# Editing a nanobody against a bacterial LysR family regulator

The starting design was a 112-residue nanobody modelled against a bacterial LysR family transcriptional regulator, possibly a single domain of it. All structures here were computed, so every effect on binding should be read as a prediction.

Target sequence: MARPPVTMADASQHLRPQIRILFGSATTLGPGKARVLETIAETGSISATARELGMSYRRCWMLVDSLNRCFCEPVITTATGGANGGGAALTGFGREIIRRYRDIEVKAAHSVRSDIDALCALMTAPED

Starting nanobody: EVQLVESGGGLVQAGGSLRLSCVASGITIRRSYMAWYRQPPGNERDWVATITGGLTFYADSVKGRFTVSRDNAKNTLYLQMNSLEPEDTATYYCWDGYYYIWGQGTLVTVSS

Folding the sequences together gives this model.
Amino acid sequence: MARPPVTMADASQHLRPQIRILFGSATTLGPGKARVLETIAETGSISATARELGMSYRRCWMLVDSLNRCFCEPVITTATGGANGGGAALTGFGREIIRRYRDIEVKAAHSVRSDIDALCALMTAPED
Amino acid sequence: EVQLVESGGGLVQAGGSLRLSCVASGITIRRSYMAWYRQPPGNERDWVATITGGLTFYADSVKGRFTVSRDNAKNTLYLQMNSLEPEDTATYYCWDGYYYIWGQGTLVTVSS
């Protein structure tokens, strides 16, 4: 018999596609950068975003700078001077970039759902 | 076991309001891309609203009238629907895009 019917394959083992979009050699837009943008929209702060995502402030700032340079308009604005290192917010353009990126992910997921399910049926549940 | 369970649908008069709930179990929705869809009678399933991180997006037909939100402590997604119109009549579905899970749907009927 192949597998016990009571595998412990919960949602944590659920397969899903992740999409990375390459622009030439320099810049990608993928799950990590999308999460940075979404977290800035939630927190209003690069410092808070860095803490939430478990990275240094410098690394988070470099990702923001990279994102702002890879599109034809800025995706994030920053304000200097304020208490605690100023604020950060997505621009209207930045909100549109996230909308488009997540829409690509949704379309991909819908189109391949049955293929992923078939692949999952061939995988073993973790035991020990 | 992963489930999304919608509730809050019903019959309401035009101009009225309803609040839909979608309770998730077996997953944490805080990090998920969550959306509401609706399927009017005899039509395809249409996108209504999305919440991902701190961002919300709405179909043009519901902007200003509908508000999507979530309560991470209750693991629940909400859709507040105000100024309802007969054209809003549909079965409303909650969807999680991270786990690719649909709810069973809740029927909203708006009478004139």
């Amino acid at each position: 018999m192949a597998r016990p019917p009571v595998t412990m394959a919960d949602a944590s083992q659920h397969l899903r596609p992740q999409i990375r979009i390459l622009f030439g050699s320099a810049t990608t837009l993928g799950p990590g950068k999308a999460r940075v943008l979404e977290t800035i929209a939630e927190t209003g702060s690069i410092s808070a975003t860095a803490r939430e995502l478990g990275m240094s402030y410098r690394r988070c700032w470099m990702l923001v700078d990279s994102l702002n340079r890879c599109f034809c308009e800025p995706v994030i604005t920053t304000a200097t001077g304020g208490a605690n290192g100023g604020g950060a917010a997505l621009t209207g353009f930045g909100r549109e970039i996230i909308r488009r990126y997540r829409d690509i992910e949704v379309k991909a997921a819908h189109s391949v759902r049955s293929d992923i399910d078939a692949l999952c049926a061939l995988m073993t549940a973790p035991e020990d | 076991e992963v489930q999304l369970v919608e509730s809050g649908g019903g019959l309401v008069q035009a101009g009225g309001s309803l609040r839909l709930s979608c309770v998730a179990s077996g997953i944490t929705i805080r990090r998920s891309y969550m959306a509401w869809y609706r399927q009017p009678p005899g039509n395809e399933r249409d996108w209504v609203a999305t919440i991902t991180g701190g961002l919300t997006f709405y179909a043009d037909s519901v902007k200003g009238r509908f508000t999507v939100s979530r309560d991470n402590a209750k693991n629940t997604l909400y859709l507040q629907m105000n100024s309802l119109e007969p054209e809003d009549t549909a079965t409303y579905y909650c969807w999680d895009g991270y786990y690719y899970i649909w709810g069973q749907g809740t029927l909203v009927t708006v009478s004139s």

Numbering runs sequentially along each chain, without an antibody numbering scheme. The nanobody lay across a mostly helical surface. In CDR1, R30 formed a salt bridge with target E52, and Y33 rested on target R102 and V106. CDR2 hydrogen-bonded to target E38 and R95, with its L55 against target A41, L90 and I98. CDR3 covered target V106 to R113 and reached the loop carrying H14 and R16.

## The CDR2 and CDR3 loops

Round 1 changed G to L at position 53 and was predicted to be deleterious. The glycine had only grazed target E38 and E42. The variant could not be placed reliably, so its contacts offered no explanation, and the starting design remained the running best.

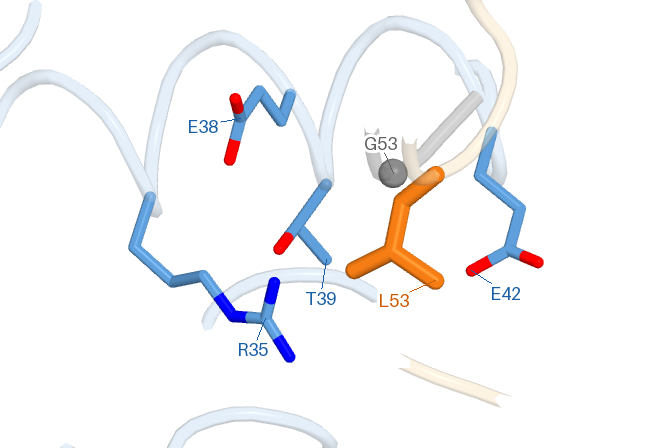
G to L at position 53 near target E38, T39 and E42, with the old side chain gray, the new one orange and target residues blue. In every panel, a dashed line is a polar contact in that particular model; the description keeps to bonds found in a majority of the models.

Round 2 changed Y to F at position 98, Y to G at 99 and Y to W at 100, and came out ahead in the prediction. The pose shifted. Where Y98 had met only target R16, F98 also lay against R102, E105 and V106. Position 99 lost its backbone hydrogen bond to target H14. W100 covered target V106 and H110, giving up the tyrosine's hydrogen bond to H110 and its contact with A109 and R113. More nonpolar surface around V106 may have outweighed those losses, though no edit was isolated. All three were carried forward.

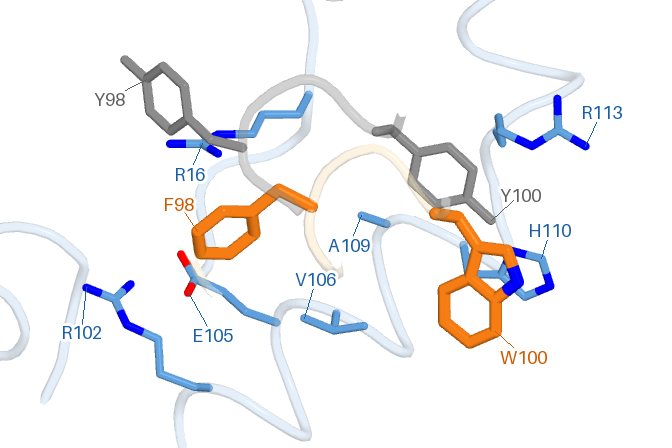
Y to F at position 98 and Y to W at 100, with target R16, E105, V106 and H110.

Round 3 combined R to V at position 31, G to E at 54 and F to Y at 57, and was computed to be strongly unfavorable. No dependable pose emerged. R31 had paired with target E52 while sitting near R35, G54 had made a backbone hydrogen bond with target E38, and F57 had leaned on target R95 and R99. A glutamate beside E38 may have been repelled, but any of the edits could have contributed.

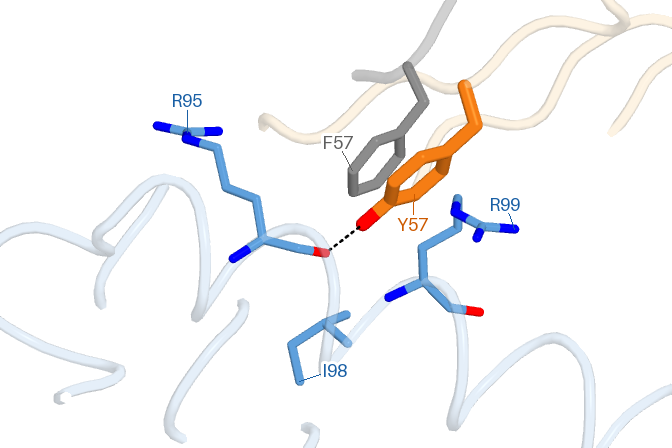
F to Y at position 57, with target R95, I98 and R99.

## Position 33 and the patch around target I98

In round 4, Y to R at position 33 and W to N at 100 came out far behind in the prediction. Y33 had contacted target R102 and V106 and hydrogen-bonded to D103, while W100 had covered V106 and H110. The variant's placement was uncertain. Removing both rings from V106 and bringing a positive charge toward R102 were plausible costs.

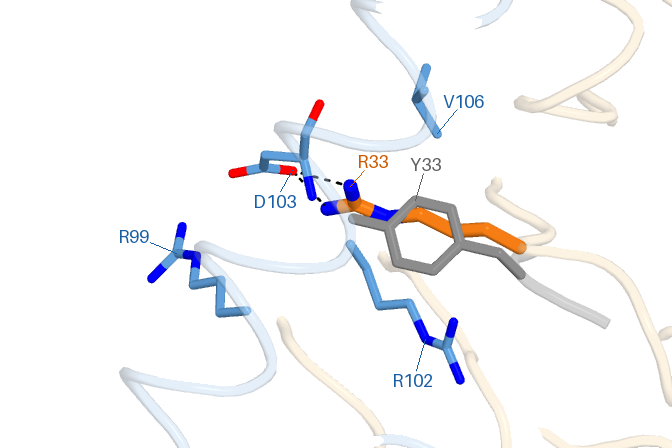
Y to R at position 33, with target R102, D103 and V106.

Round 5 changed G to R at position 54 and L to R at 55, a pair predicted to be severely deleterious. The model found no convincing binding mode. G54 had been backbone to backbone with target E38, and L55 had sat among target A41, L90 and I98. That nonpolar patch probably offered little to a charged side chain.

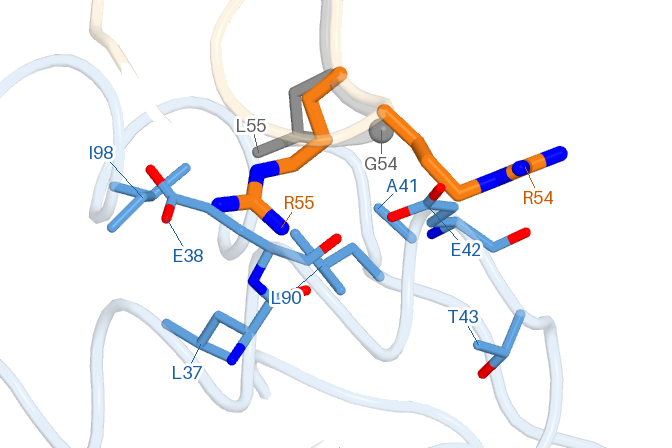
G to R at position 54 and L to R at 55, laid onto the earlier pose near target E38, A41, L90 and I98.

Round 6 made Y to F at position 33, T to V at 52 and L to I at 55, and was computed to be unfavorable. I55 kept the leucine's partners and added target E38 and R95. However, F33 could not hydrogen-bond to target D103, and V52 traded the threonine's bond to target E38 for contact with R102. G54 also lost its backbone bond, and F98 left target R102. The pattern suggested that the two hydroxyls helped anchor the loops.

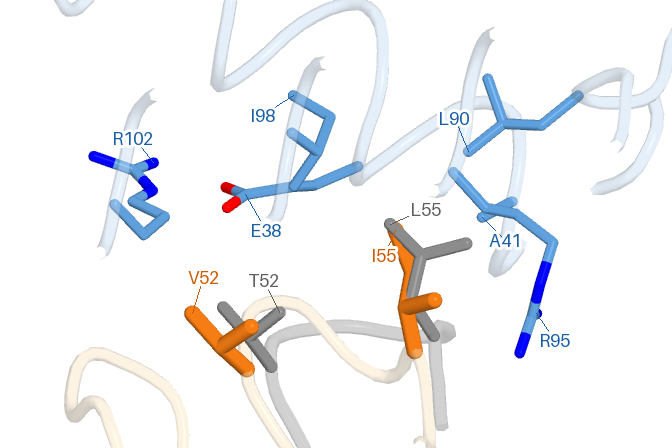
L to I at position 55 and T to V at 52, with target E38, A41, L90, I98 and R102.

Round 7, Y to H at position 33 with F to I at 98, came out behind in the prediction. H33 kept target R102 but lost D103 and V106. The binder's new I98 kept target R16 and E105 but lost R102 and V106. Although R31 moved away from target R35, the smaller side chains left V106 less covered, which may have mattered more.

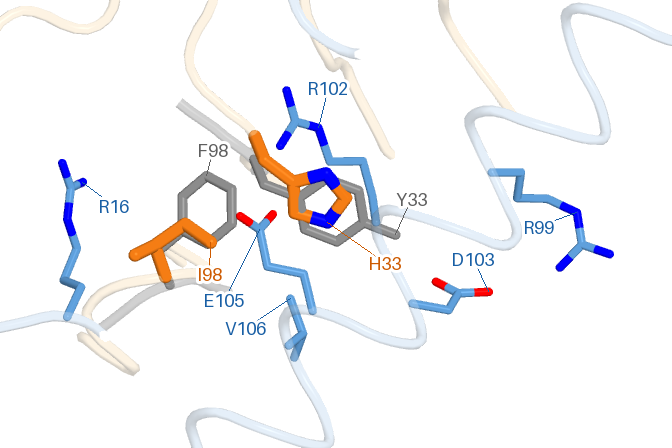
F to I at position 98 and Y to H at 33, with target R16, R102, D103 and V106.

## CDR1 and its neighbors

Round 8 changed R to Y at position 31 and was predicted to be beneficial. The arginine had formed a salt bridge with target E52 but also sat close to the positive R35. The tyrosine merely brushed target Q13 and R35. With so little new contact, relief of charge repulsion was the likeliest explanation. This variant became the running best.

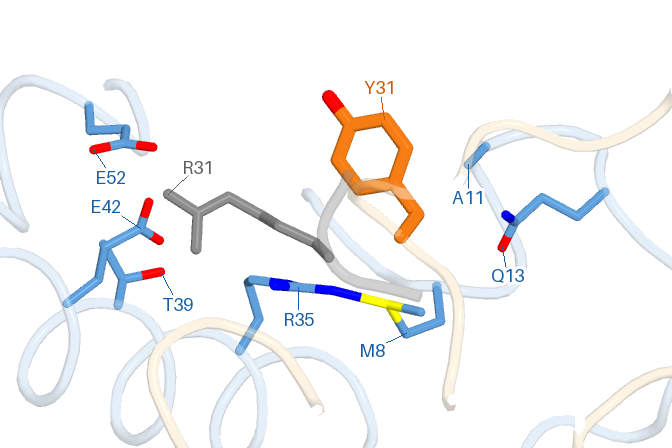
R to Y at position 31, with target Q13, R35 and E52.

Round 9 changed I to T at position 27 and was computed to be unfavorable. The isoleucine had lain against target H14, whereas the smaller, polar threonine found no lasting partner. Binder V2 picked up target Q13, apparently without making up for the lost nonpolar contact.

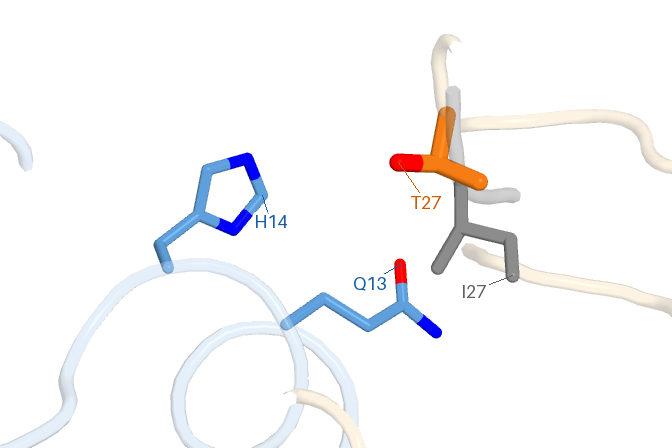
I to T at position 27, with target Q13 and H14.

Y to R at position 31, G to R at 99 and W to Y at 100 made up round 10, which was predicted to be deleterious. R31 again stood near target R35, this time without a salt bridge. The binder's R99 reached target Q13, where glycine had only skimmed H14 and R113. Y100 kept target H110, but both it and F98 lost V106. Renewed repulsion and thinner coverage could each have contributed.

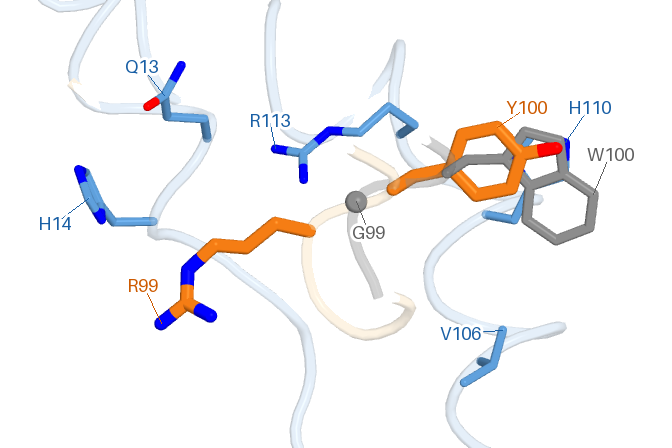
W to Y at position 100 and G to R at 99, with target Q13, V106 and H110.

## CDR3 beside target V106

Round 11 changed G to E at position 97 and came out far behind in the prediction. The glycine had been in faint contact with target V106, and the variant had no trustworthy pose. The loop may have needed glycine's small size or its backbone freedom.

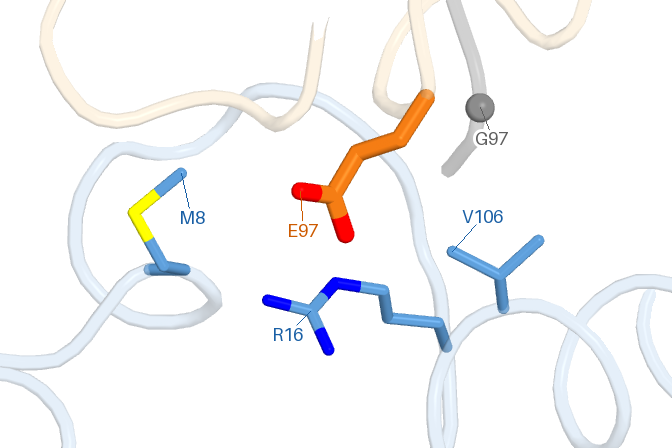
G to E at position 97, laid onto the earlier pose near target M8, R16 and V106.

Round 12 paired S to N at position 32 with G to T at 97 and was computed to be highly unfavorable. N32 lost the serine's slight contact with target Q13, and T97, like glycine, hardly met target V106. The pose shifted, and W100 slid off V106 toward target A109 and R113. Because threonine is uncharged, this hinted that the trouble at position 97 went beyond charge, although N32 confounded the comparison.

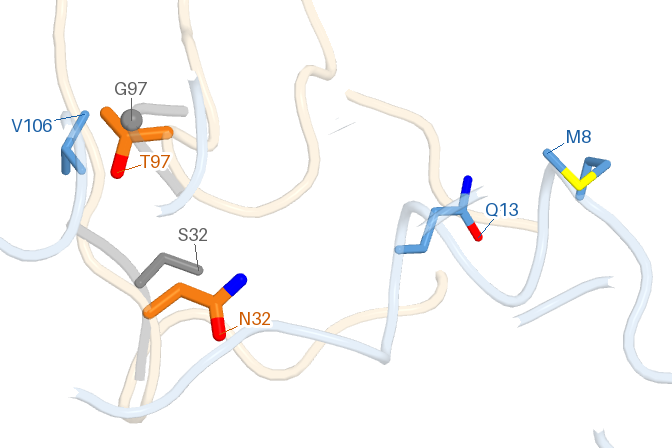
G to T at position 97 and S to N at 32, with target M8, Q13 and V106.

Round 13 changed S to N at position 32, F to Y at 98 and W to Y at 100, and came out behind in the prediction. N32 again lacked a partner. Y98 kept the phenylalanine's packing and hydrogen-bonded to target E105, but lost a backbone bond to R113. Y100 retained target H110 without reaching V106. The new hydrogen bond seemingly did not offset these losses.

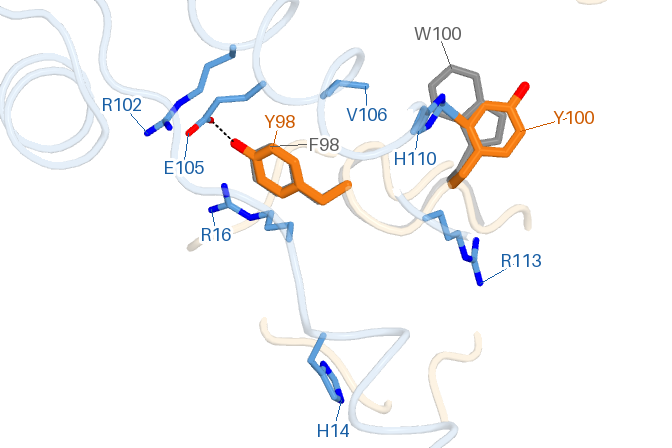
F to Y at position 98 and W to Y at 100, with target E105, V106, H110 and R113.

## CDR2 and the base of CDR3

Round 14, L to V at position 55, was predicted to be neutral. The valine withdrew from target A41, L90 and I98 and settled against E38 and R95, suggesting some latitude among aliphatic side chains here. The running best kept leucine.

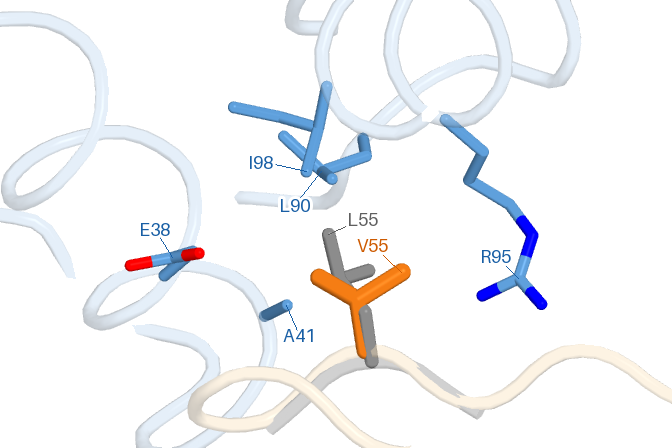
L to V at position 55, with target E38, A41, L90, R95 and I98.

Round 15 combined G to L at position 53 with W to F at 95 and was computed to be favorable. L53 lay along target E38, T39 and E42, which glycine had scarcely reached. F95 lost the tryptophan's contact with target V106. Y33 regained its hydrogen bond to target D103, while G54 lost its backbone bond to E38. The same leucine had fared poorly in round 1, so its effect apparently depended on F95, the intervening edits or both. The pair was carried forward.

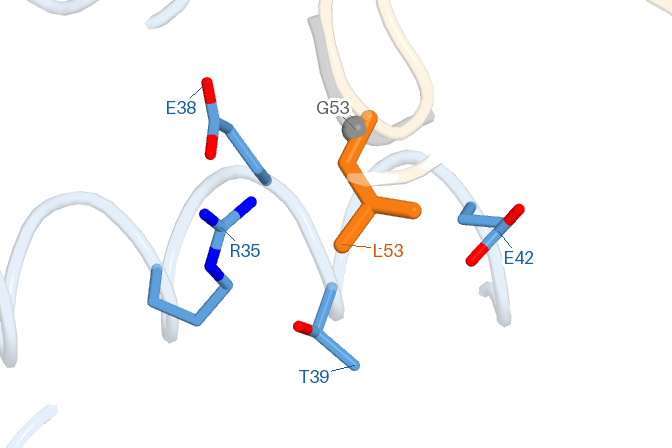
G to L at position 53, with target R35, E38, T39 and E42.

Round 16 changed L to V at position 53 and L to Y at 55, and was predicted to be strongly deleterious. L53 had covered target E38, T39 and E42, and L55 had met target A41, L90, R95 and I98. The variant could not be positioned with confidence. Valine may have been too short for the first site, or tyrosine too bulky for the second.

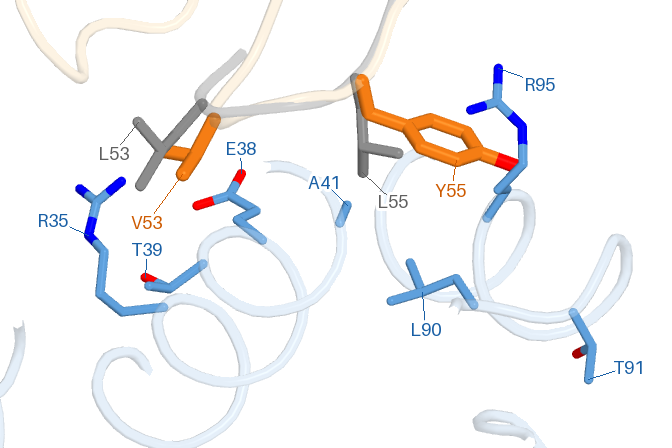
L to V at position 53 and L to Y at 55, laid onto the earlier pose near target E38, T39, A41 and L90.

Round 17, D to A at position 96, was computed to be very unfavorable. The aspartate had touched and hydrogen-bonded to target H14, and alanine did neither. As the pose shifted, binder V2 and I27 also left H14 and F98 left target V106, though G99 gained a backbone bond to target R113. D96 therefore appeared to hold this end of the interface in register.

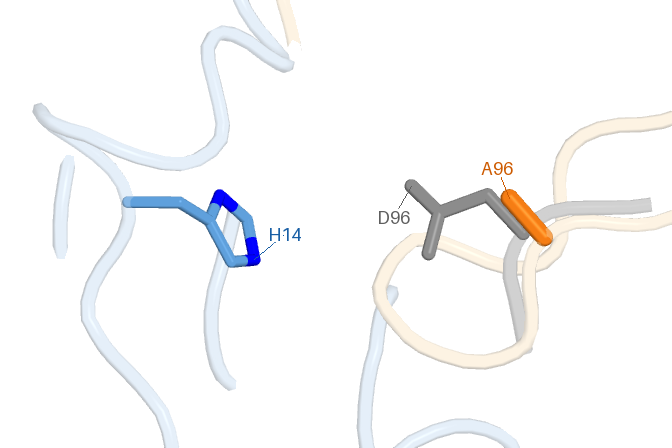
D to A at position 96, with target H14.

Round 18 made L to A at position 53, G to K at 99 and W to Y at 100, and came out far behind in the prediction. A53 kept only target E38, and K99 reached target Q13. Y100 hydrogen-bonded to target H110 but lost V106. In the shifted pose F95 gained target V106 and F98 gained R102, but V2 and I27 left target H14 and R30 lost its salt bridge to target E42. These scattered losses could not be assigned to one edit.

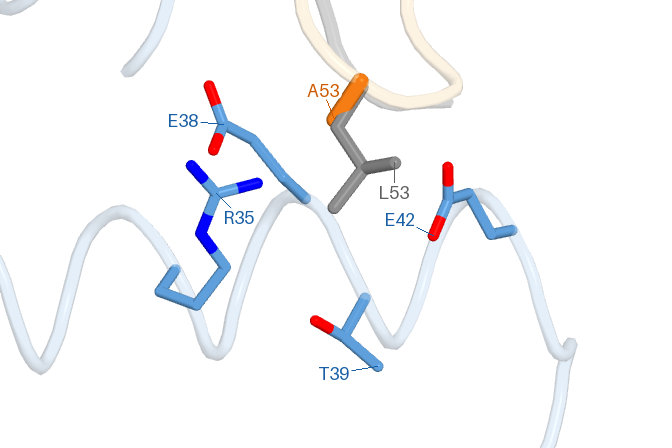
L to A at position 53, with target R35, E38, T39 and E42.

## What this target wants from a binder

The best design overall came from round 15 and carried Y31, L53, F95, F98, G99 and W100. It came out far ahead of the start in the prediction, with a confidently modelled interface.

Final nanobody: EVQLVESGGGLVQAGGSLRLSCVASGITIRYSYMAWYRQPPGNERDWVATITLGLTFYADSVKGRFTVSRDNAKNTLYLQMNSLEPEDTATYYCFDGFGWIWGQGTLVTVSS

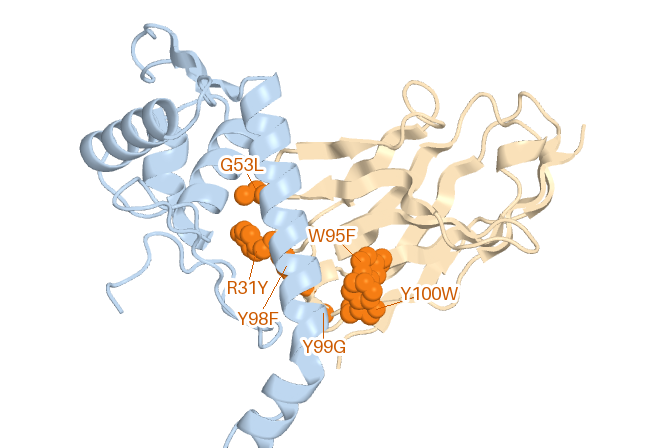
The final complex, with the target pale blue, the binder pale orange and side chains that differ from the start as orange spheres.

The predictions favored aromatic cover over target V106 from binder Y33, F98 and W100, with the Y33 hydroxyl reaching target D103. At target H14, they favored a hydrogen bond from D96 and nonpolar contact from I27. In CDR2, the preferred arrangement had T52 bonded to target E38, L53 along the same helix, leucine or valine at position 55, and F57 against target R95 and R99. Binder R30 supplied salt bridges to target E42 and E52.

The predictions argued against a positive charge at position 31 near target R35, against replacing G97, and against removing the D96 carboxylate. Variants with charged residues at 54 or 55, or smaller side chains at 100, also fared poorly, though always alongside other edits.